Designing a nanobody against Halomonas ComL

The site on competence protein ComL, from an unclassified Halomonas, poses a mixed chemical problem. Its largely helical surface scatters arginines and glutamates among nonpolar side chains, so a binder has to cover greasy patches while accommodating charges of both signs.

The target sequence, possibly a single domain of the protein, is: MTGKTARAAASRFIRLHPTHPQADYALYMRGLSSWQAGRFSLERLRLIDISKRDLGASRDAYTDFRELVSRYPDSEYAPDAQQRIIYLRNLLARHELHVADFYLRKGAYLAAVERGRWVVENFPEAEATRDALAVMVEGYLGLDMRDRAREVLQVLIENDPGNERLRGRTFRPQHVSAESLSA

The starting nanobody is: QVQLVESGGGVVQPGRSLRLSCAASGSVSSIYTMGWYRQAPGKQRELVASIDKDGILKNYADSVKGRFTISRDNSKNTMYLQMNSLKPEDTAVYYCYAKAAAWTEGVIPYLYTYWGQGTQVTVSS

Structure prediction before any mutation:
């Protein structure tokens, strides 16, 4: 609530005064308000992995910090915003993978594959993206699409040969009742 | 599927500037990161600068911070490296690179790094 009010006030200021010397600060504060709203409770106590929650405020923060760096690249706040963008990108990618994992457990294999695909397409830089490949392999195994699973497995091996789901060139499903897959 | 062509290298005096260009062609929509590596004779290739797809996240080697600026013109699918205050230590072959995520038949991802052929930059009296 407080973050939403501060966001609205900052948005009005930036819209009305885009060349004001403090416009970069206003945009930074808009992003920080959304950042704090997305992190205000249980993650600080390490009780719940924040990436498993609805991340609307975190998506807003991601957008705000990207806008700051785009519009005001020389801002004194740009270095901090860039670090927060990297964090948020990884958080958002991890969230999609938690959703995909839920789909694997429920037998919704196509939905899991589509979520893994979305992560690779939208967050190829994120740490979690290599795990998205593993989700796709397992989702295709659940669909009994072993040839496609094998094709993605080759990509996983090439990009993350140390992935915990691999033993050598063999993939070990976690949720799906399927035989291990060798590349 | 992605071809990269560098240009703009040359011989310049210390303290002067050069602007390198890297034109991308082919499956350019699949590119998510572009950047520059350089390699001096007898040395390992080192990262100089990188830029994300939107031009927002930029990264620089410590040795070039404040002197080099990376940028991107999406309308021309071209990335630039503005090199100011050049030093003899900047002498190297500069290679453009691009990281791409592509899809075969919309279902199989490929994560690739593509390289240009390089352009020589020489900083000497």

All structures and binding outcomes here are computed, not measured. Residues are numbered sequentially along each chain, without an antibody numbering scheme. Each variant is built on and compared with the template, the best design so far.

Problem: Is a variant with T to N at position 33 and V to L at position 107 predicted to bind more weakly or more strongly than the starting design?

Solution: More strongly, the prediction says, and it becomes the template. In CDR1, T33 only grazes the target's E125, whereas the amide of N33 hydrogen-bonds to it. In CDR3, L107 keeps the backbone hydrogen bond to the target's Y140 and leans on R117 instead of R148. The gain comes despite a lost salt bridge between the binder's D52 and the target's R89, and neither mutation can claim it alone.

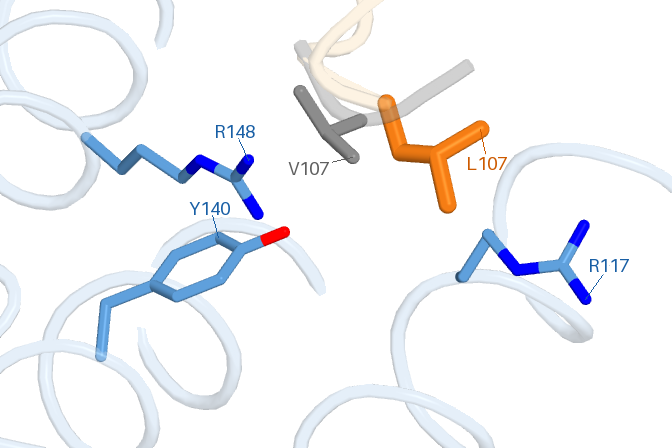
V to L at position 107 beside R117, Y140 and R148, with the old side chain gray, the new one orange and target residues blue. Only one of the repeated predictions is pictured each time, with dashes for its possible hydrogen bonds; the text counts only contacts that most of the models share.

Problem: Is I to L at position 108 likely to strengthen predicted binding?

Solution: No, it probably weakens it. In CDR3, I108 rests against the target's R148, E151 and V152. Leucine loses V152, although the binder's P109 picks it up. Since the two isomers are similarly greasy, isoleucine's branching near the backbone presumably fits this spot better.

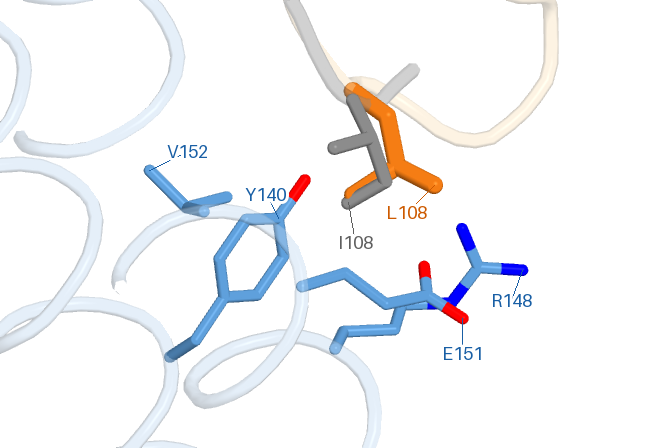
I to L at position 108, with the target's Y140, R148, E151 and V152.

Problem: How do T to K at position 104 and L to F at position 111 alter predicted recognition of the target?

Solution: Recognition improves, and both CDR3 mutations enter the template. T104 has no lasting contact, but K104 forms a salt bridge with the target's E151. F111 trades leucine's contact with polar N159 for the target's V120, L133 and V155, a natural setting for an aromatic ring. The binder's E105 also gains a salt bridge to R148. Either mutation, or both, could be responsible.

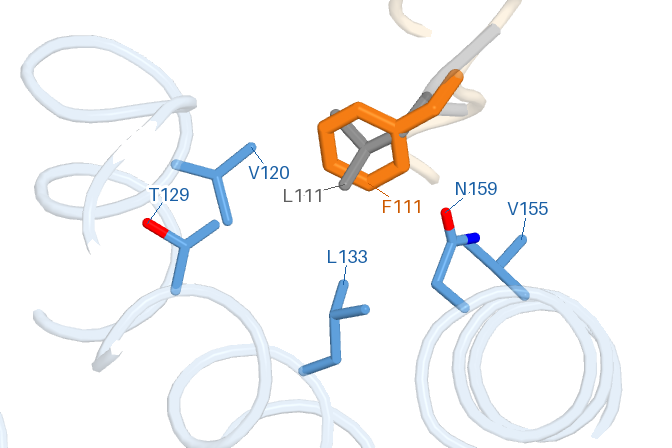
L to F at position 111, with the target's V120, T129, L133, V155 and N159.

Problem: Would I to S at position 56 with Y to W at position 110 make predicted binding weaker or stronger?

Solution: Weaker, most likely. In CDR2, I56 lies against the target's R66, V69 and S70, while small, polar serine only skims the area. In CDR3, W110 meets the target's V155 just as tyrosine does. Lost packing at 56 is the more plausible cause, though the mutations are not tested separately.

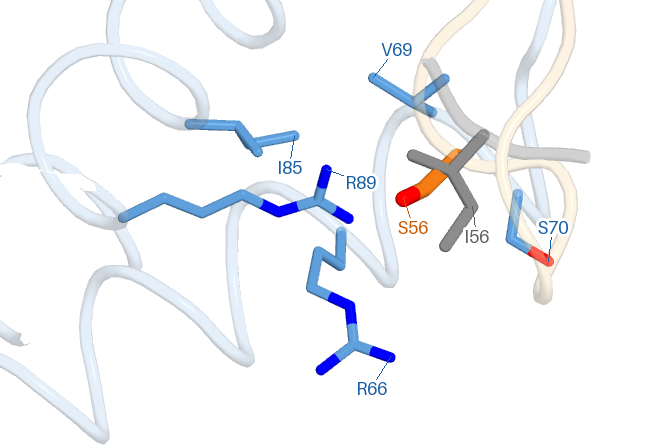
I to S at position 56, with the target's R66, V69, S70, I85 and R89.

Problem: Is Y to R at position 32 expected to strengthen binding?

Solution: No, it is predicted to weaken it. In CDR1, Y32 covers the target's loop residues P124 and E125. Arginine leaves them for a salt bridge with E121 and hydrogen bonds to the backbone of V120 and E121, while the binder's P109 loses M136. The new polar contacts apparently do not repay the lost packing.

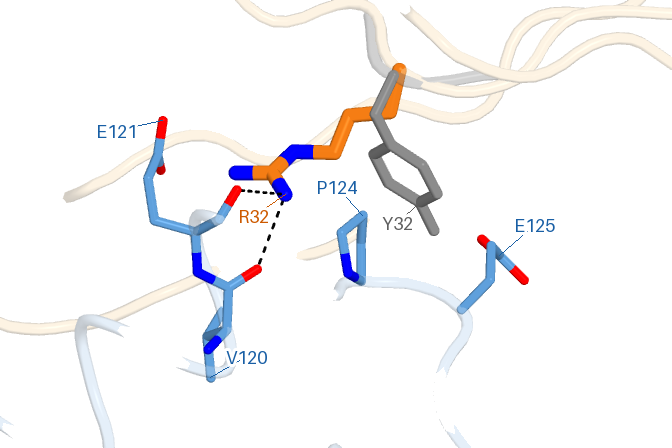
Y to R at position 32, with the target's V120, E121, P124 and E125.

Problem: How do N to I at position 33 and I to L at position 108 change recognition?

Solution: Predicted recognition worsens greatly. Isoleucine at 33 cannot donate asparagine's side-chain hydrogen bond to the target's E125. L108 again loses the target's V152, and the binder's K104 loses its bridge to E151. The leucine is already unfavorable alone, so the larger drop suggests an added cost at 33.

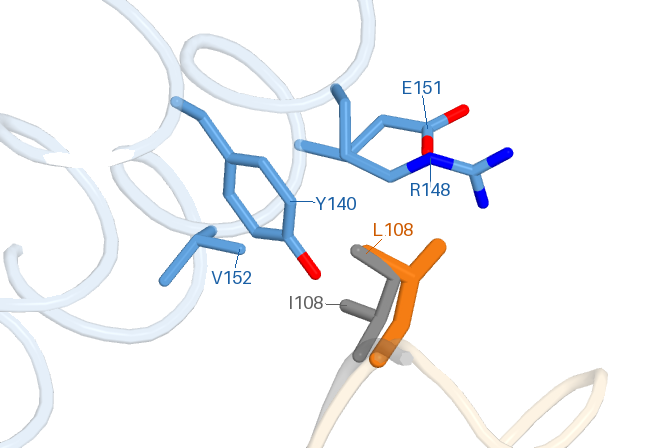
I to L at position 108, with the target's Y140, R148, E151 and V152.

Problem: Would a variant with N to D at position 33 and P to N at position 109 be expected to bind more weakly or more strongly?

Solution: Much more weakly, by prediction. D33 replaces a hydrogen bond with a negative charge beside the target's negative E125. In CDR3, P109 nestles against the target's V120 and M136, whereas polar, more flexible asparagine makes only glancing contact. The bridge from the binder's K104 to E151 also disappears. Charge repulsion and lost packing may both contribute.

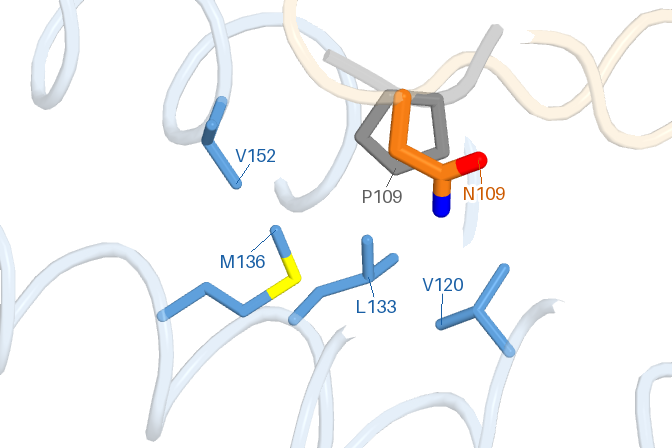
P to N at position 109, with the target's V120, L133, M136 and V152.

Problem: Is N to D at position 33, with G to I at position 106, likely to strengthen modelled binding?

Solution: No, it probably weakens it. D33 again gives up the hydrogen bond to the target's E125 and hardly reaches it. In CDR3, I106 keeps glycine's backbone hydrogen bond to the target's R117 without adding side-chain contact. Aspartate appears in both this variant and the previous one, making it a reasonable but unproven suspect.

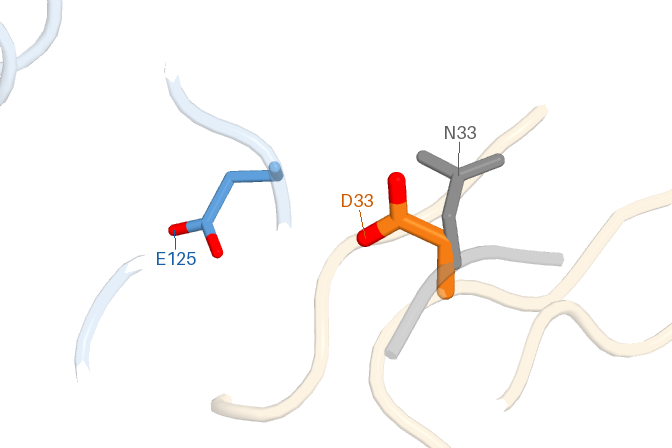
N to D at position 33, with the target's E125.

Problem: How do Y to L at position 32 and D to N at position 54 affect recognition?

Solution: It is predicted to worsen sharply. L32 retains the target's P124 but loses E125. In CDR2, D54 forms a salt bridge with the target's R66, which asparagine, similar in shape but uncharged, scarcely contacts. Both the ring and the charge go at once, so their costs cannot be separated.

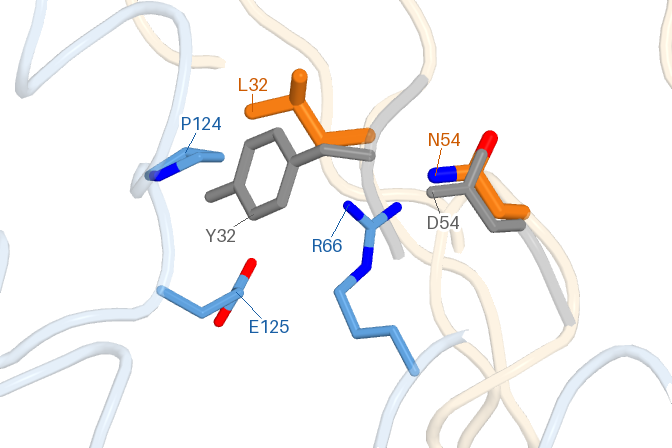
Y to L at position 32 and D to N at position 54, with the target's R66, P124 and E125.

Problem: Is Y to F at position 32 with D to E at position 54 predicted to give weaker or stronger binding?

Solution: Probably neither; the two designs are roughly equal, and the template stays. F32 covers the target's P124 and E125 as tyrosine does, and E54 preserves the salt bridge to R66. The tyrosine hydroxyl and the exact length of the acid seem to matter little.

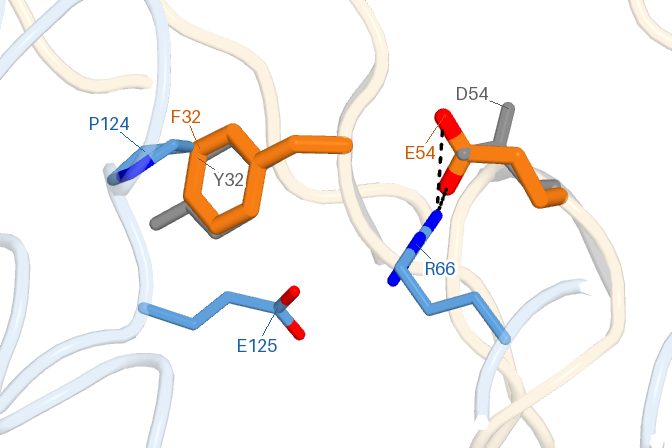
Y to F at position 32 and D to E at position 54, with the target's R66, P124 and E125.

Problem: Is L to V at position 57 expected to strengthen binding?

Solution: No, it is probably neutral and is not kept. This CDR2 residue holds the target's Q82 and exchanges I85 for I86, while the binder's D52 regains its bridge to R89 but sits near like-charged E125. The patch seems to accept either aliphatic side chain.

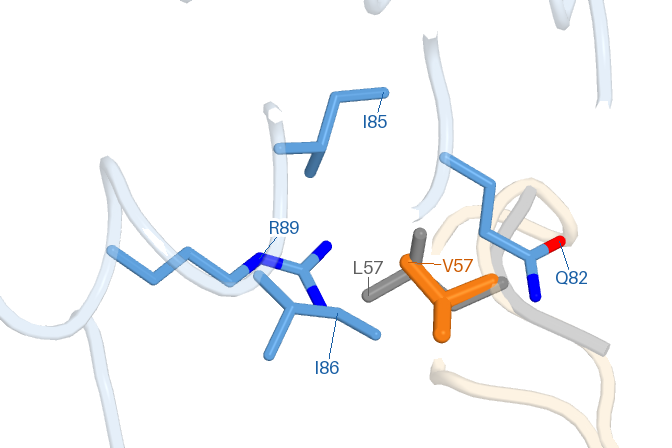
L to V at position 57, with the target's Q82, I85, I86 and R89.

Problem: How do Y to W at position 32 and D to V at position 54 alter recognition?

Solution: Modelled recognition becomes far worse. W32 still covers the target's P124 and E125, but nonpolar V54 cannot pair with R66. With the ring contacts intact, the missing salt bridge is the likelier cause, in line with the asparagine variant at 54.

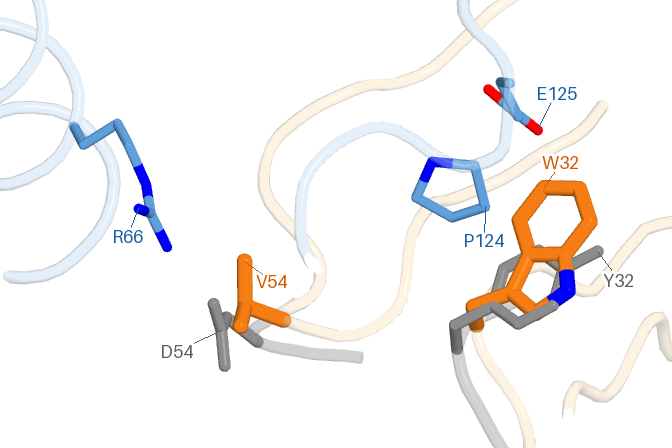
Y to W at position 32 and D to V at position 54, with the target's R66, P124 and E125.

Problem: Would a variant with E to D at position 105 and Y to R at position 110 be predicted to bind more weakly or more strongly?

Solution: Most likely about equally, so the template is unchanged. The shorter acid at 105 still bridges to the target's R148, and R110 lies against V155 as tyrosine does. Arginine's hydrocarbon stem can perhaps stand in for the ring here.

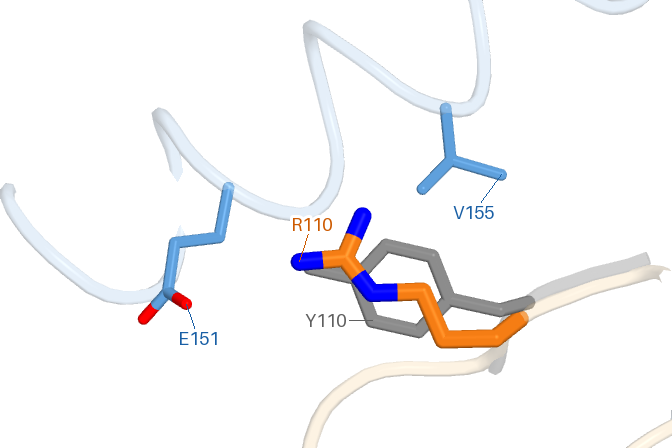
Y to R at position 110, with the target's E151 and V155.

Problem: Is D to H at position 52, with G to Y at position 106, likely to strengthen computed binding?

Solution: No, it probably weakens it greatly. In CDR2, D52 makes little contact, whereas H52 hydrogen-bonds to the target's R89 and E125. Y106 rests on the target's R148 and moves its backbone hydrogen bond from R117 to Y140. Meanwhile the binder's N33 loses E125 and its W103 loses M136. The bulkier residues may displace useful contacts in making their own.

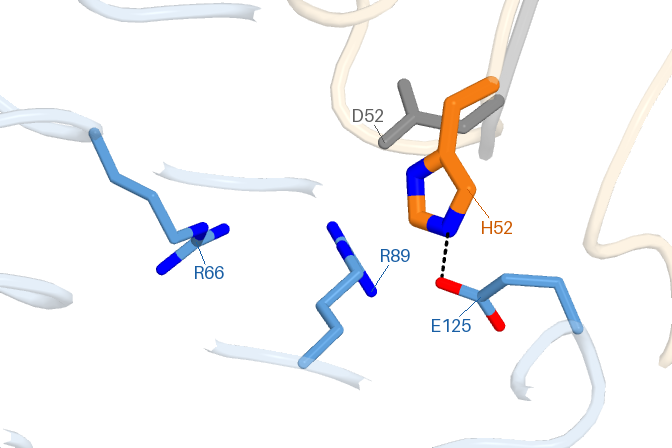
D to H at position 52, with the target's R66, R89 and E125.

Problem: How does N to R at position 33 alter the way the binder recognises the target?

Solution: Predicted recognition improves, and this variant becomes the template. R33 still lies against the target's E125 but replaces the neutral hydrogen bond with a salt bridge, and the binder's W103 gains a hydrogen bond to E121. Opposite charge is the likely benefit, which also fits the losses in variants carrying isoleucine or aspartate here.

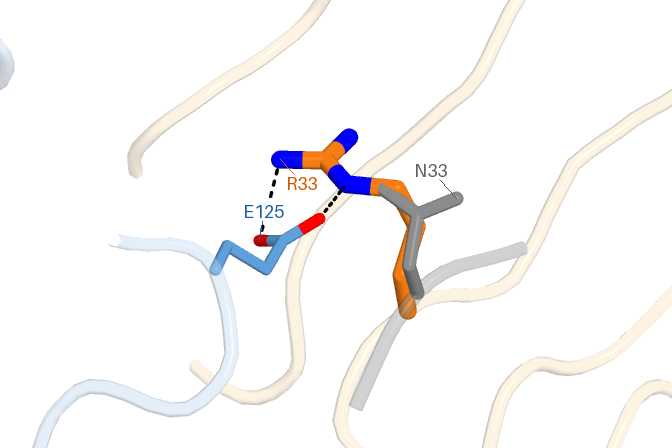
N to R at position 33, with the target's E125.

Problem: Would Y to E at position 32 with I to M at position 56 make predicted binding weaker or stronger?

Solution: Much weaker, most likely. E32 keeps the target's P124 but loses E125, bringing an acid to an already acidic region. M56 keeps the target's R66 and V69, loses S70 and gains a backbone hydrogen bond to Q82. The binder's K58, W103 and Y110 lose their hydrogen bonds to Q82, E121 and E151, respectively. Either mutation could drive the decline.

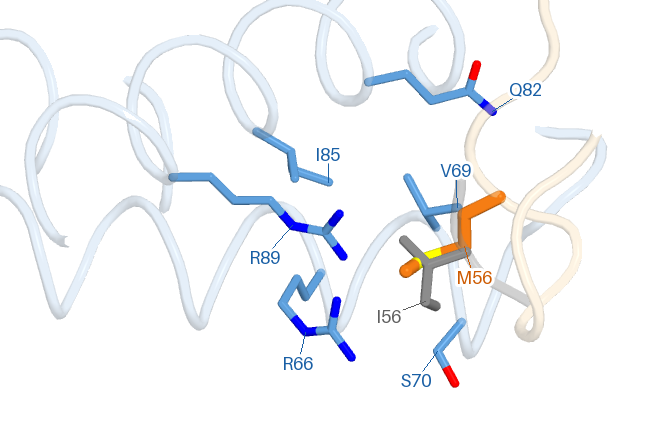
I to M at position 56, with the target's R66, V69, S70, Q82, I85 and R89.

The best design overall carries T to R at position 33, T to K at position 104, V to L at position 107 and L to F at position 111. It is predicted to bind far better than the start, with a confidently modelled interface.

Its sequence is: QVQLVESGGGVVQPGRSLRLSCAASGSVSSIYRMGWYRQAPGKQRELVASIDKDGILKNYADSVKGRFTISRDNSKNTMYLQMNSLKPEDTAVYYCYAKAAAWKEGLIPYFYTYWGQGTQVTVSS

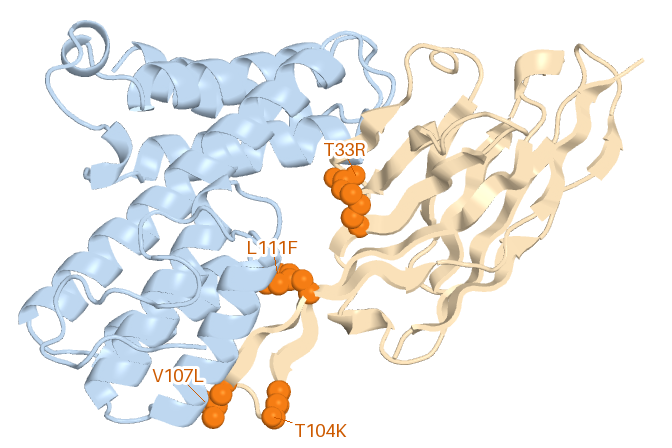
The whole final complex, with the target pale blue, the binder pale orange and side chains that differ from the start as orange spheres.

For this target, the predictions favor matched charges alongside close nonpolar packing. In CDR1, that means an aromatic ring at 32 over the target's P124 and E125, and arginine at 33 facing E125. In CDR2, they favor an acid at 54 for the target's R66, isoleucine at 56 against V69, and leucine or valine at 57.

In CDR3, the favored design pairs K104 with the target's E151 and an acid at 105 with R148. Residues 106 and 107 offer backbone hydrogen bonds to the target's R117 and Y140, while the binder's W103, I108, P109 and F111 cover the nonpolar surface around V120, L133, M136, V152 and V155. Position 110 appears more tolerant.

The predictions disfavor arginine at 32 and leucine at 108. On evidence from paired mutations, they also argue against an acidic or greasy residue at 33, an uncharged one at 54, small polar ones at 56 or 109, and added bulk at 52 or 106. New contacts are a poor guide by themselves when they come at the expense of existing ones.